# Mutating a nanobody against a VapC family toxin

The target was a type II toxin-antitoxin system VapC family toxin from Verrucomicrobiae.

Target sequence: MKVLVDSHIAVWWLDDPSRLSQRAREVIADPANEVFLSAATVWELGLKIAKGKLLMPVDFTDVLREDGFSDLPITVDHANASIHLPRHHGDPFDRLLIAQAIVDDLVLITRDAAMFEYELALLKG

Starting nanobody, numbered sequentially along the chain: QVQLVESGGGLVQAGGSLRLSCAASGRTSSIMVMGWFRQAQGKEREFVATIYFNNGRIYYTNSVKGRFTISRDDATNTVYLQMNSLKPEDTAIYYCAARSIGIDFDPEDPNNYNYWGQGTQVTVSS

A model of the two together, with the target as the first chain:
């Protein structure tokens, strides 16, 4: 299965995976699955670290890569799809994530209720 | 599984100095910040100072700025509070606090810290 994690799921995986649902932990830990980390998430987390709101090691991207996460770049198609999303969610980072999951046919792991308003494959994190 | 132990409190005359220490032990690799709070009799616990482990950023409450200095010894996971020009209104129990990896952190909010020491009394006589 190909899955995409949101920013909260990535942080909880680094901090304490027991805070995730059992299903989300099993999917992320299973080496048969491809687990993606979006460039949008890296950017969002980096901005929060700079503001002092997020406490993470500066090398967090490398830590996630060592845990088996694969990079997911933002493409023009992702950006265009995000512009045309229904306005259930206003956060540009989350809109990009939703668009990436739709365009690339990924299962989005999230706990954000607003993302369940969209027609995409979701897994509750 | 992080334990914090404060030391260095005591009785001092106004204008004097004290140096508080806080040693962290246990699973210290996940600690991202350490700081100091204080609680005077009959008052709420208030923020004093905090130091970020990832980038060295430091915050102070306004009333101690210029008089107190927070510092860290990376090798020992020990944080210090050098308190100079002490005033009677600095009299309080001083608590060491720490926070691990996490989101929505506000260094001034005591509810945002995971670990707390037992406290050390600082008494400044006039």
């Amino acid at each position: 299965m190909k899955v995409l994690v949101d920013s909260h799921i990535a942080v909880w995986w680094l901090d304490d995976p027991s805070r995730l649902s059992q299903r989300a932990r099993e999917v992320i830990a299973d080496p048969a699955n491809e687990v993606f980390l979006s460039a949008a998430t890296v950017w969002e987390l980096g901005l929060k670290i700079a503001k002092g709101k997020l406490l993470m090691p500066v090398d967090f991207t490398d830590v996630l890569r060592e845990d088996g996460f694969s990079d997911l770049p933002i493409t023009v198609d992702h950006a265009n799809a995000s512009i045309h999303l229904p306005r259930h969610h206003g956060d540009p980072f989350d809109r990009l994530l939703i668009a990436q999951a739709i365009v690339d046919d990924l299962v989005l792991i999230t706990r954000d209720a607003a993302m369940f308003e969209y027609e995409l494959a979701l897994l509750k994190g | 599984q992080v334990q914090l132990v404060e030391s260095g409190g005591g009785l001092v005359q106004a204008g004097g100095s004290l140096r508080l220490s806080c040693a962290a032990s246990g699973r210290t690799s996940s600690i991202m910040v350490m700081g100091w709070f204080r609680q005077a009799q009959g008052k709420e616990r208030e923020f004093v100072a905090t130091i970020y482990f990832n980038n060295g950023r430091i915050y102070y409450t306004n009333s101690v700025k210029g008089r107190f200095t927070i510092s860290r010894d990376d090798a020992t996971n020990t944080v210090y509070l050098q308190m100079n020009s002490l005033k009677p209104e600095d009299t309080a129990i001083y608590y060491c606090a720490a926070r691990s990896i996490g989101i929505d952190f506000d260094p001034e909010d005591p509810n945002n810290y995971n670990y707390w020491g037992q406290g050390t009394q600082v008494t400044v006589s006039s």

Every structure and effect described here was computed, and none was confirmed by experiment.

## G102L

The first variant put leucine in place of G102 in the nanobody's CDR3, a glycine whose backbone hydrogen-bonded to that of target L55. The mutation was predicted to weaken binding, so the starting design remained the baseline. The variant could not be placed reliably on the target. A branched side chain may have been awkward beside that backbone pairing, but no dependable contacts were available to check this.

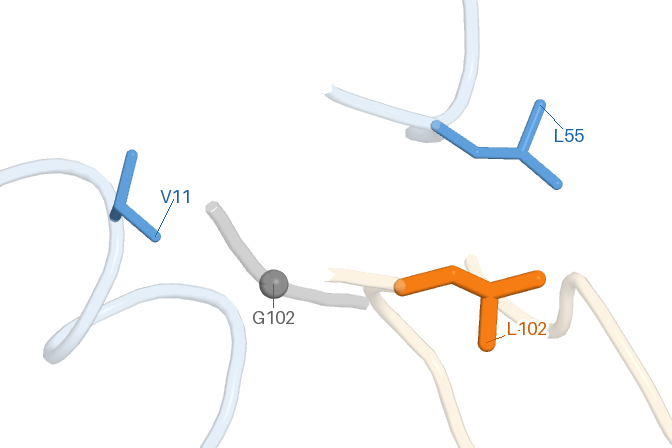
G102L beside target V11 and L55, with the old side chain gray, the new one orange and target residues blue. Each close-up shows one of several predicted models, with close polar atoms joined by dashes; the text goes by what most predictions agree on, which may be fewer bonds.

## Y52L

Y52 in CDR2, here changed to leucine, lay against target G52 and L55 and hydrogen-bonded to the glycine's backbone. The predicted effect was negative, and no trustworthy arrangement of the complex emerged. Leucine is shorter than tyrosine and has no polar group, so it probably could not replace the bond to the target's main chain.

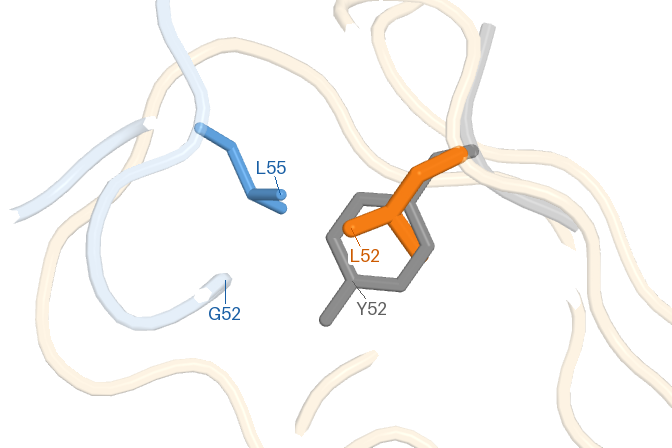
The nanobody's Y52L mutation, with target G52 and L55.

## M32F

In CDR1, phenylalanine replaced M32, which rested on target L55, M56 and P57. This variant was predicted to bind worse than the baseline. Its position was uncertain, though a rigid ring might follow this stretch of target loop less easily than a flexible methionine.

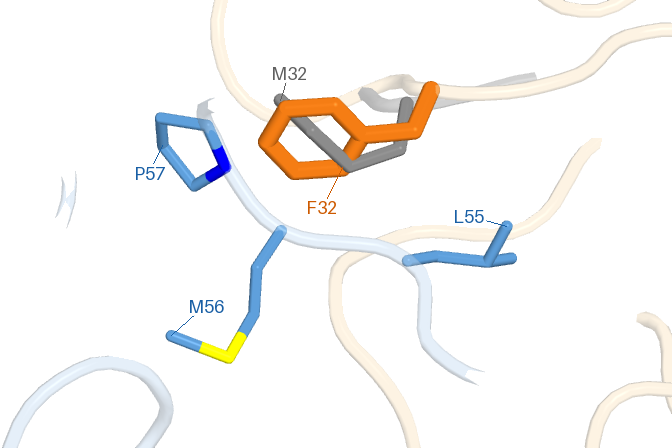
M32F next to target L55, M56 and P57.

## Y52L + S100Q

Y52L returned, now paired with S100Q in CDR3. The tyrosine had engaged target G52 and L55, whereas the serine only grazed target D15 and L55. Together the mutations were predicted to weaken binding, and the binding mode was unresolved. Glutamine did not rescue Y52L, but its own effect could not be separated out.

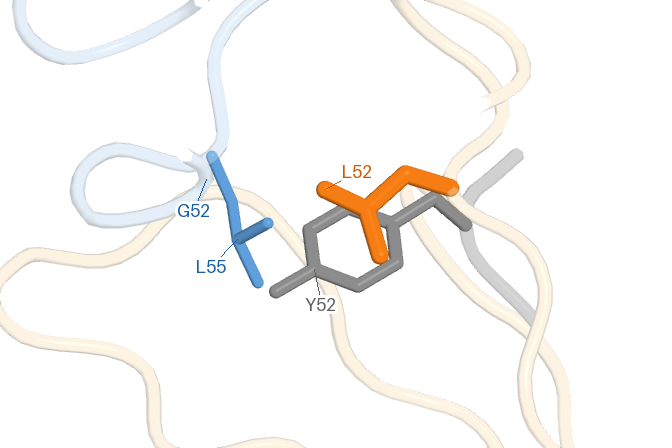
Y52L from the double variant, near target G52 and L55.

## Y52H + I103L

Histidine took the place of the tyrosine that met target G52 and L55, while leucine replaced CDR3's I103, which sat against target H8, V11 and L54. The pair had a negative predicted effect and gave no dependable geometry. Histidine's shorter reach or leucine's different branching could have been responsible, as could both.

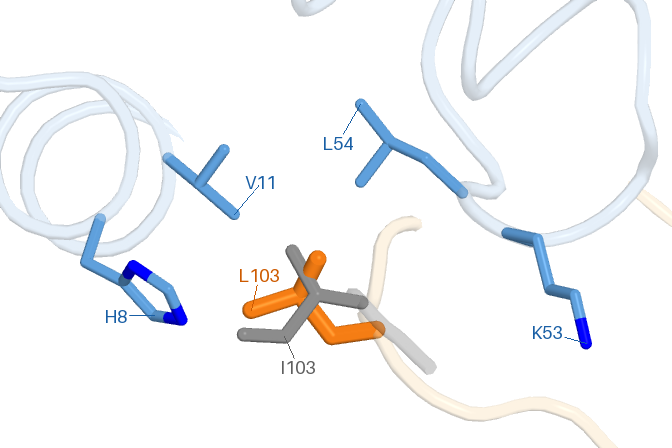
I103L among target H8, V11, K53 and L54.

## R57Y

R57 in CDR2, which hydrogen-bonded to the backbone of target A50, was changed to tyrosine. Predicted binding was essentially unchanged, and the baseline was kept. The tyrosine only brushed A50, and the nanobody's I103 lost its contact with target V11. That these losses cost so little suggested that the arginine's bond was dispensable.

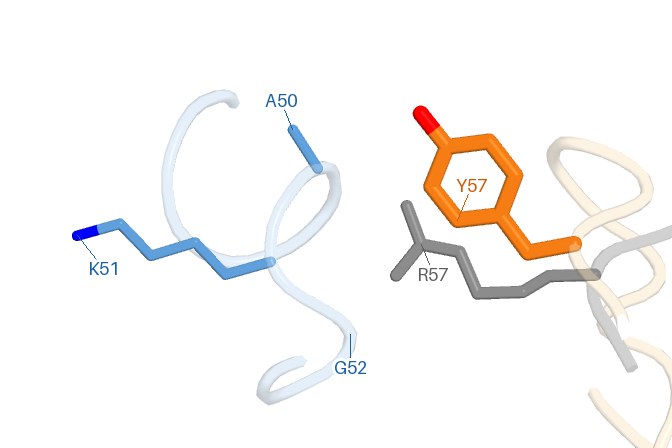
R57Y alongside target A50, K51 and G52.

## G102K

The nanobody's G102, backbone partner of target L55, was next changed to lysine. This mutation was predicted to strengthen binding, and the variant became the baseline.

K102 kept the main-chain hydrogen bond and added packing against L55, while the nanobody's R57 gained a bond to the backbone of target K51. Given the result with leucine, bulk alone was an unlikely explanation. Lysine's unbranched chain may have lain along L55 more comfortably, leaving its charged tip in water.

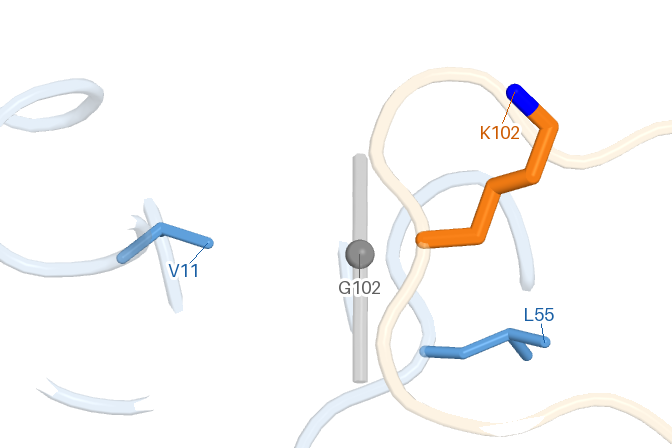
G102K with target V11 and L55.

## F105L

F105 in CDR3 leaned on target L55 and shared a backbone hydrogen bond with target K53. With leucine there, the nanobody was predicted to bind far worse than the G102K baseline. No reliable placement was found. Since leucine can make the same backbone bond, the likelier loss was the broad aromatic face, which may also have supported the shape of CDR3.

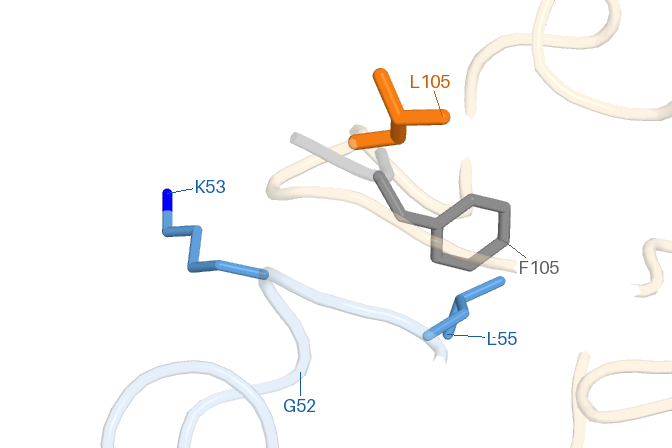
F105L laid onto the earlier design's pose, with target G52, K53 and L55.

## I101G

Glycine replaced CDR3's I101, which in this baseline touched target D15, M56 and P57. The predicted effect was strongly negative, and the complex was poorly defined. Removing the side chain presumably cost packing and also loosened the loop right beside the backbone bond made by the nanobody's K102.

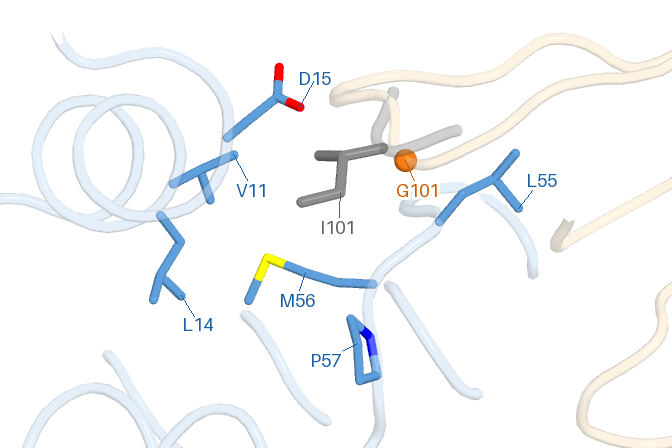
I101G amid target V11, L14, D15, L55, M56 and P57.

## F105I

This variant substituted isoleucine for the nanobody's F105, the partner of target K53 and L55. It was predicted to weaken binding greatly, again without a credible docked arrangement. Two aliphatic replacements had now fared alike, suggesting that hydrophobicity was insufficient here without the size or flatness of the ring.

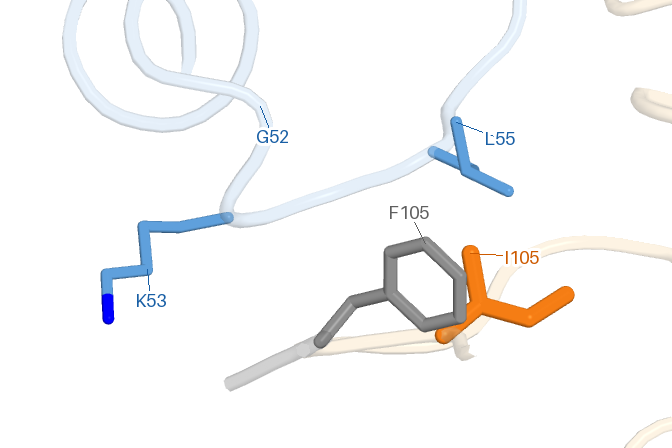
F105I near target G52, K53 and L55.

## M32R + D104S

Arginine replaced the nanobody's M32, which covered target L55, M56 and P57, and serine replaced its D104, whose backbone paired with that of target K53. The variant was predicted to bind much worse, and its contacts could not be established. Arginine may have put a charge on a nonpolar patch, or the aspartate may have helped organize CDR3. Neither mutation was tested alone.

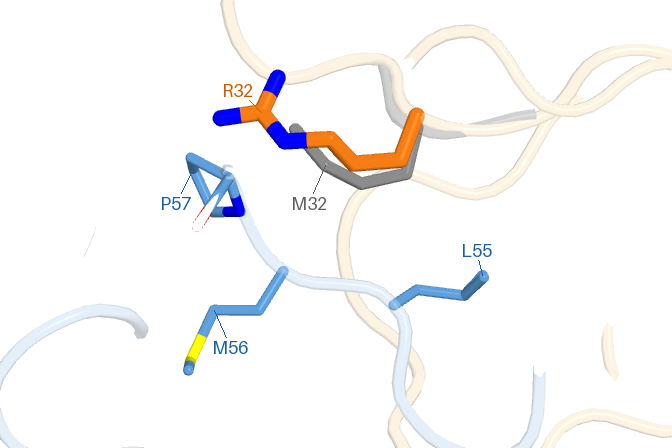
M32R laid onto the earlier design's pose, beside target L55, M56 and P57.

## Y52R

Arginine was tried in place of the nanobody's Y52, which still contacted target L55 and hydrogen-bonded to target G52. The predicted effect was large and negative. With no settled position for the nanobody, the cause was unclear, although a flexible, charged chain might have been a poorer brace than the tyrosine ring.

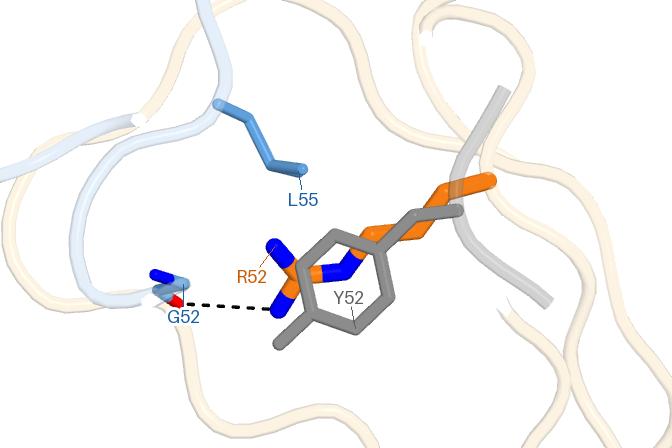
Y52R with target G52 and L55.

## I103M

The nanobody's I103, nestled against target H8, V11 and L54, became methionine. This variant was predicted to bind better, and the baseline now carried G102K + I103M.

Methionine touched the same target residues, so the contacts alone did not explain the gain. Its longer, unbranched side chain may have fitted more closely where the target's helix met its loop. Leucine had been tried here only alongside Y52H, which prevented a clean comparison.

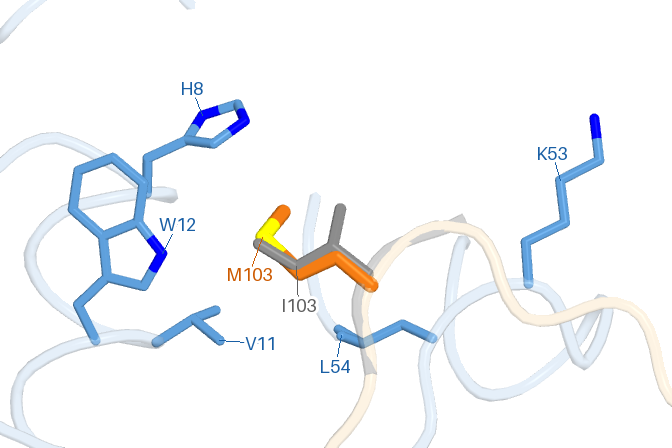
I103M among target H8, V11, W12, K53 and L54.

## I58T + R99Q

Threonine replaced CDR2's I58, which had no persistent contact with the target, and glutamine replaced CDR3's R99, which lay against target L55. The predicted effect was positive, and both mutations joined the baseline.

Q99 still met L55, and T58 made no lasting contact. Elsewhere, the nanobody's R57 lost its bond to target K51 and its I101 lost contact with target M56, so the contacts offered no clear reason for the gain. Removing a charge beside L55 may have helped, as may an indirect effect on CDR2, but neither mutation could be credited alone.

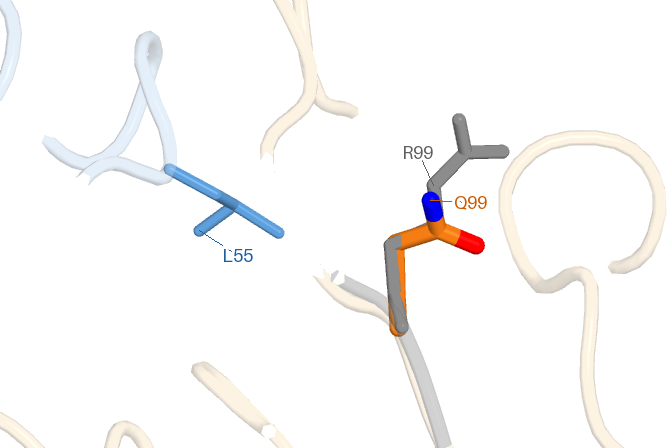
R99Q from the double variant, beside target L55.

## I101Y + F105M

Two CDR3 residues changed together. I101, by now against target L14, D15 and P57, became tyrosine, and F105, at target K53 and L55, became methionine. The combination was predicted to weaken binding sharply and yielded no reliable complex. Losing the ring at 105 could have sufficed, judging by the earlier replacements, though tyrosine might also have crowded position 101.

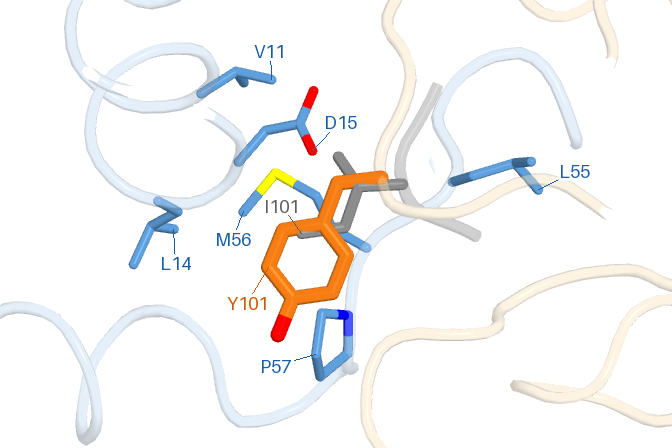
I101Y with target V11, L14, D15, L55, M56 and P57.

## N54R

CDR2's N54 had bonded to the backbone of target M56 at the start, but in this baseline it rested on target V58. Changing it to arginine gave a variant predicted to bind worse.

The arginine kept the V58 contact, reached target I49 and hydrogen-bonded to its backbone. These added contacts did not account for the decline. Perhaps ordering a long side chain and partly stripping water from its charge cost more than they returned.

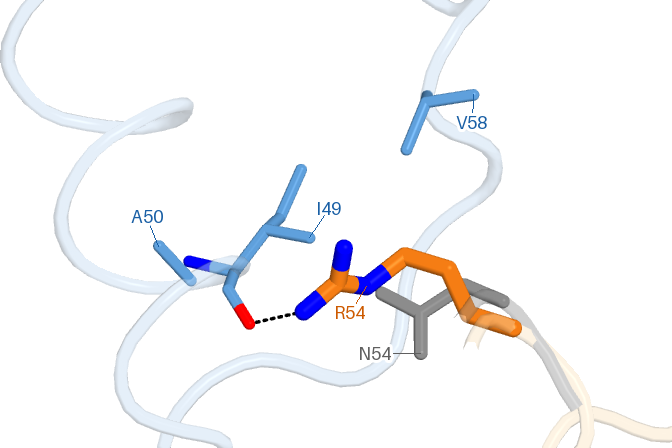
N54R near target I49, A50 and V58.

## Y52R revisited

The nanobody's Y52, still engaging target G52 and L55, was again changed to arginine, now with I103M, I58T and R99Q present. The predicted effect was negative, though less severe than before.

This time the complex was interpretable. Arginine reproduced the tyrosine's hydrogen bond and packing partners, while the nanobody's I101 regained target M56 and its R57 lost the bond to target A50. The ring's shape therefore seemed to matter beyond the bond itself, and the newer baseline may have cushioned its loss.

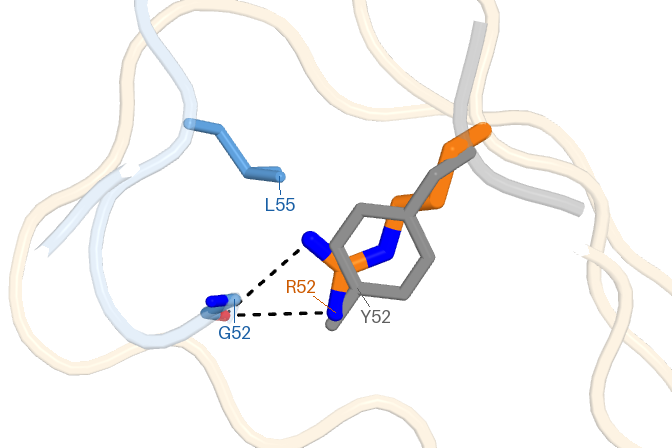
Y52R in the later baseline, beside target G52 and L55.

## R57K

Lysine replaced the nanobody's R57, which hydrogen-bonded to the backbone of target A50. The predicted effect was about neutral, so arginine stayed. Lysine made no sustained contact with the target. As with R57Y, giving up the bond made little difference, suggesting that this position was peripheral.

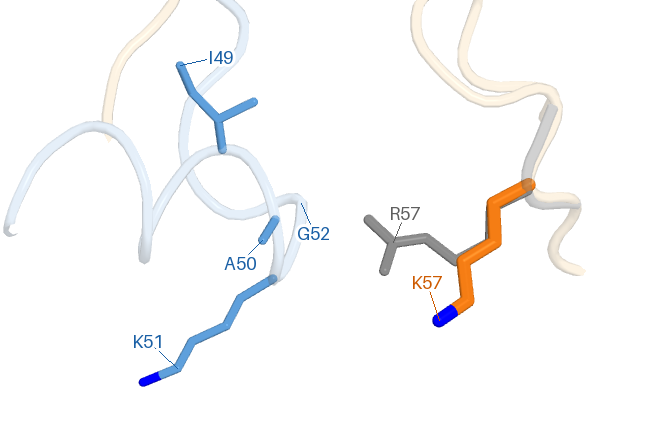
R57K with target I49, A50, K51 and G52.

## I58T + R99Q + G102K + I103M

The best design carried these four mutations. It was predicted to bind far better than the starting nanobody, with a confidently modelled interface in which its M103 also touched target W12.

Final sequence: QVQLVESGGGLVQAGGSLRLSCAASGRTSSIMVMGWFRQAQGKEREFVATIYFNNGRTYYTNSVKGRFTISRDDATNTVYLQMNSLKPEDTAIYYCAAQSIKMDFDPEDPNNYNYWGQGTQVTVSS

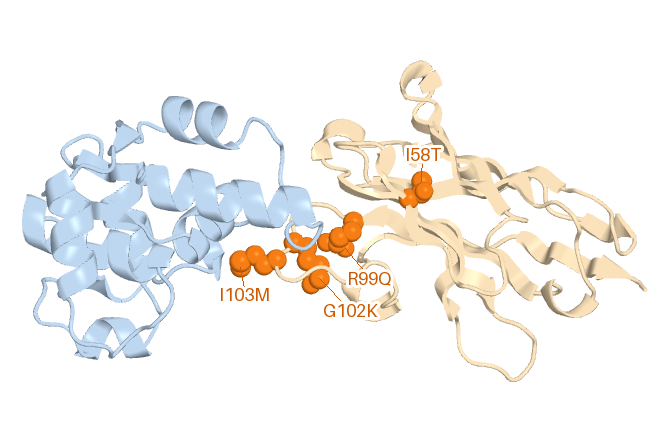
The whole final complex, with the target pale blue, the nanobody pale orange and the side chains that differ from the start as orange spheres.

## What this target wanted from a binder

The predictions favored a CDR3 whose backbone paired with the target's loop, position 102 with target L55 and positions 104 and 105 with target K53. Target L55 was the hub of the packing, surrounded by the nanobody's M32, V33, Y52, Q99, K102 and F105.

On the nanobody, they favored tyrosine at 52 and phenylalanine at 105, isoleucine at 101, and flexible, unbranched side chains nearby: methionine at 32, lysine at 102, and methionine at 103 against target H8, V11, W12 and L54. T58 and Q99 were supported only as a pair, and position 57 tolerated both replacements tried.

The predictions argued against trading either aromatic ring for an aliphatic side chain, stripping 101 to glycine, and placing leucine at 102, phenylalanine at 32 or arginine at 52 or 54. Overall, they appeared to favor a close fit around the target's loop over extra hydrogen bonds at the edge of the site.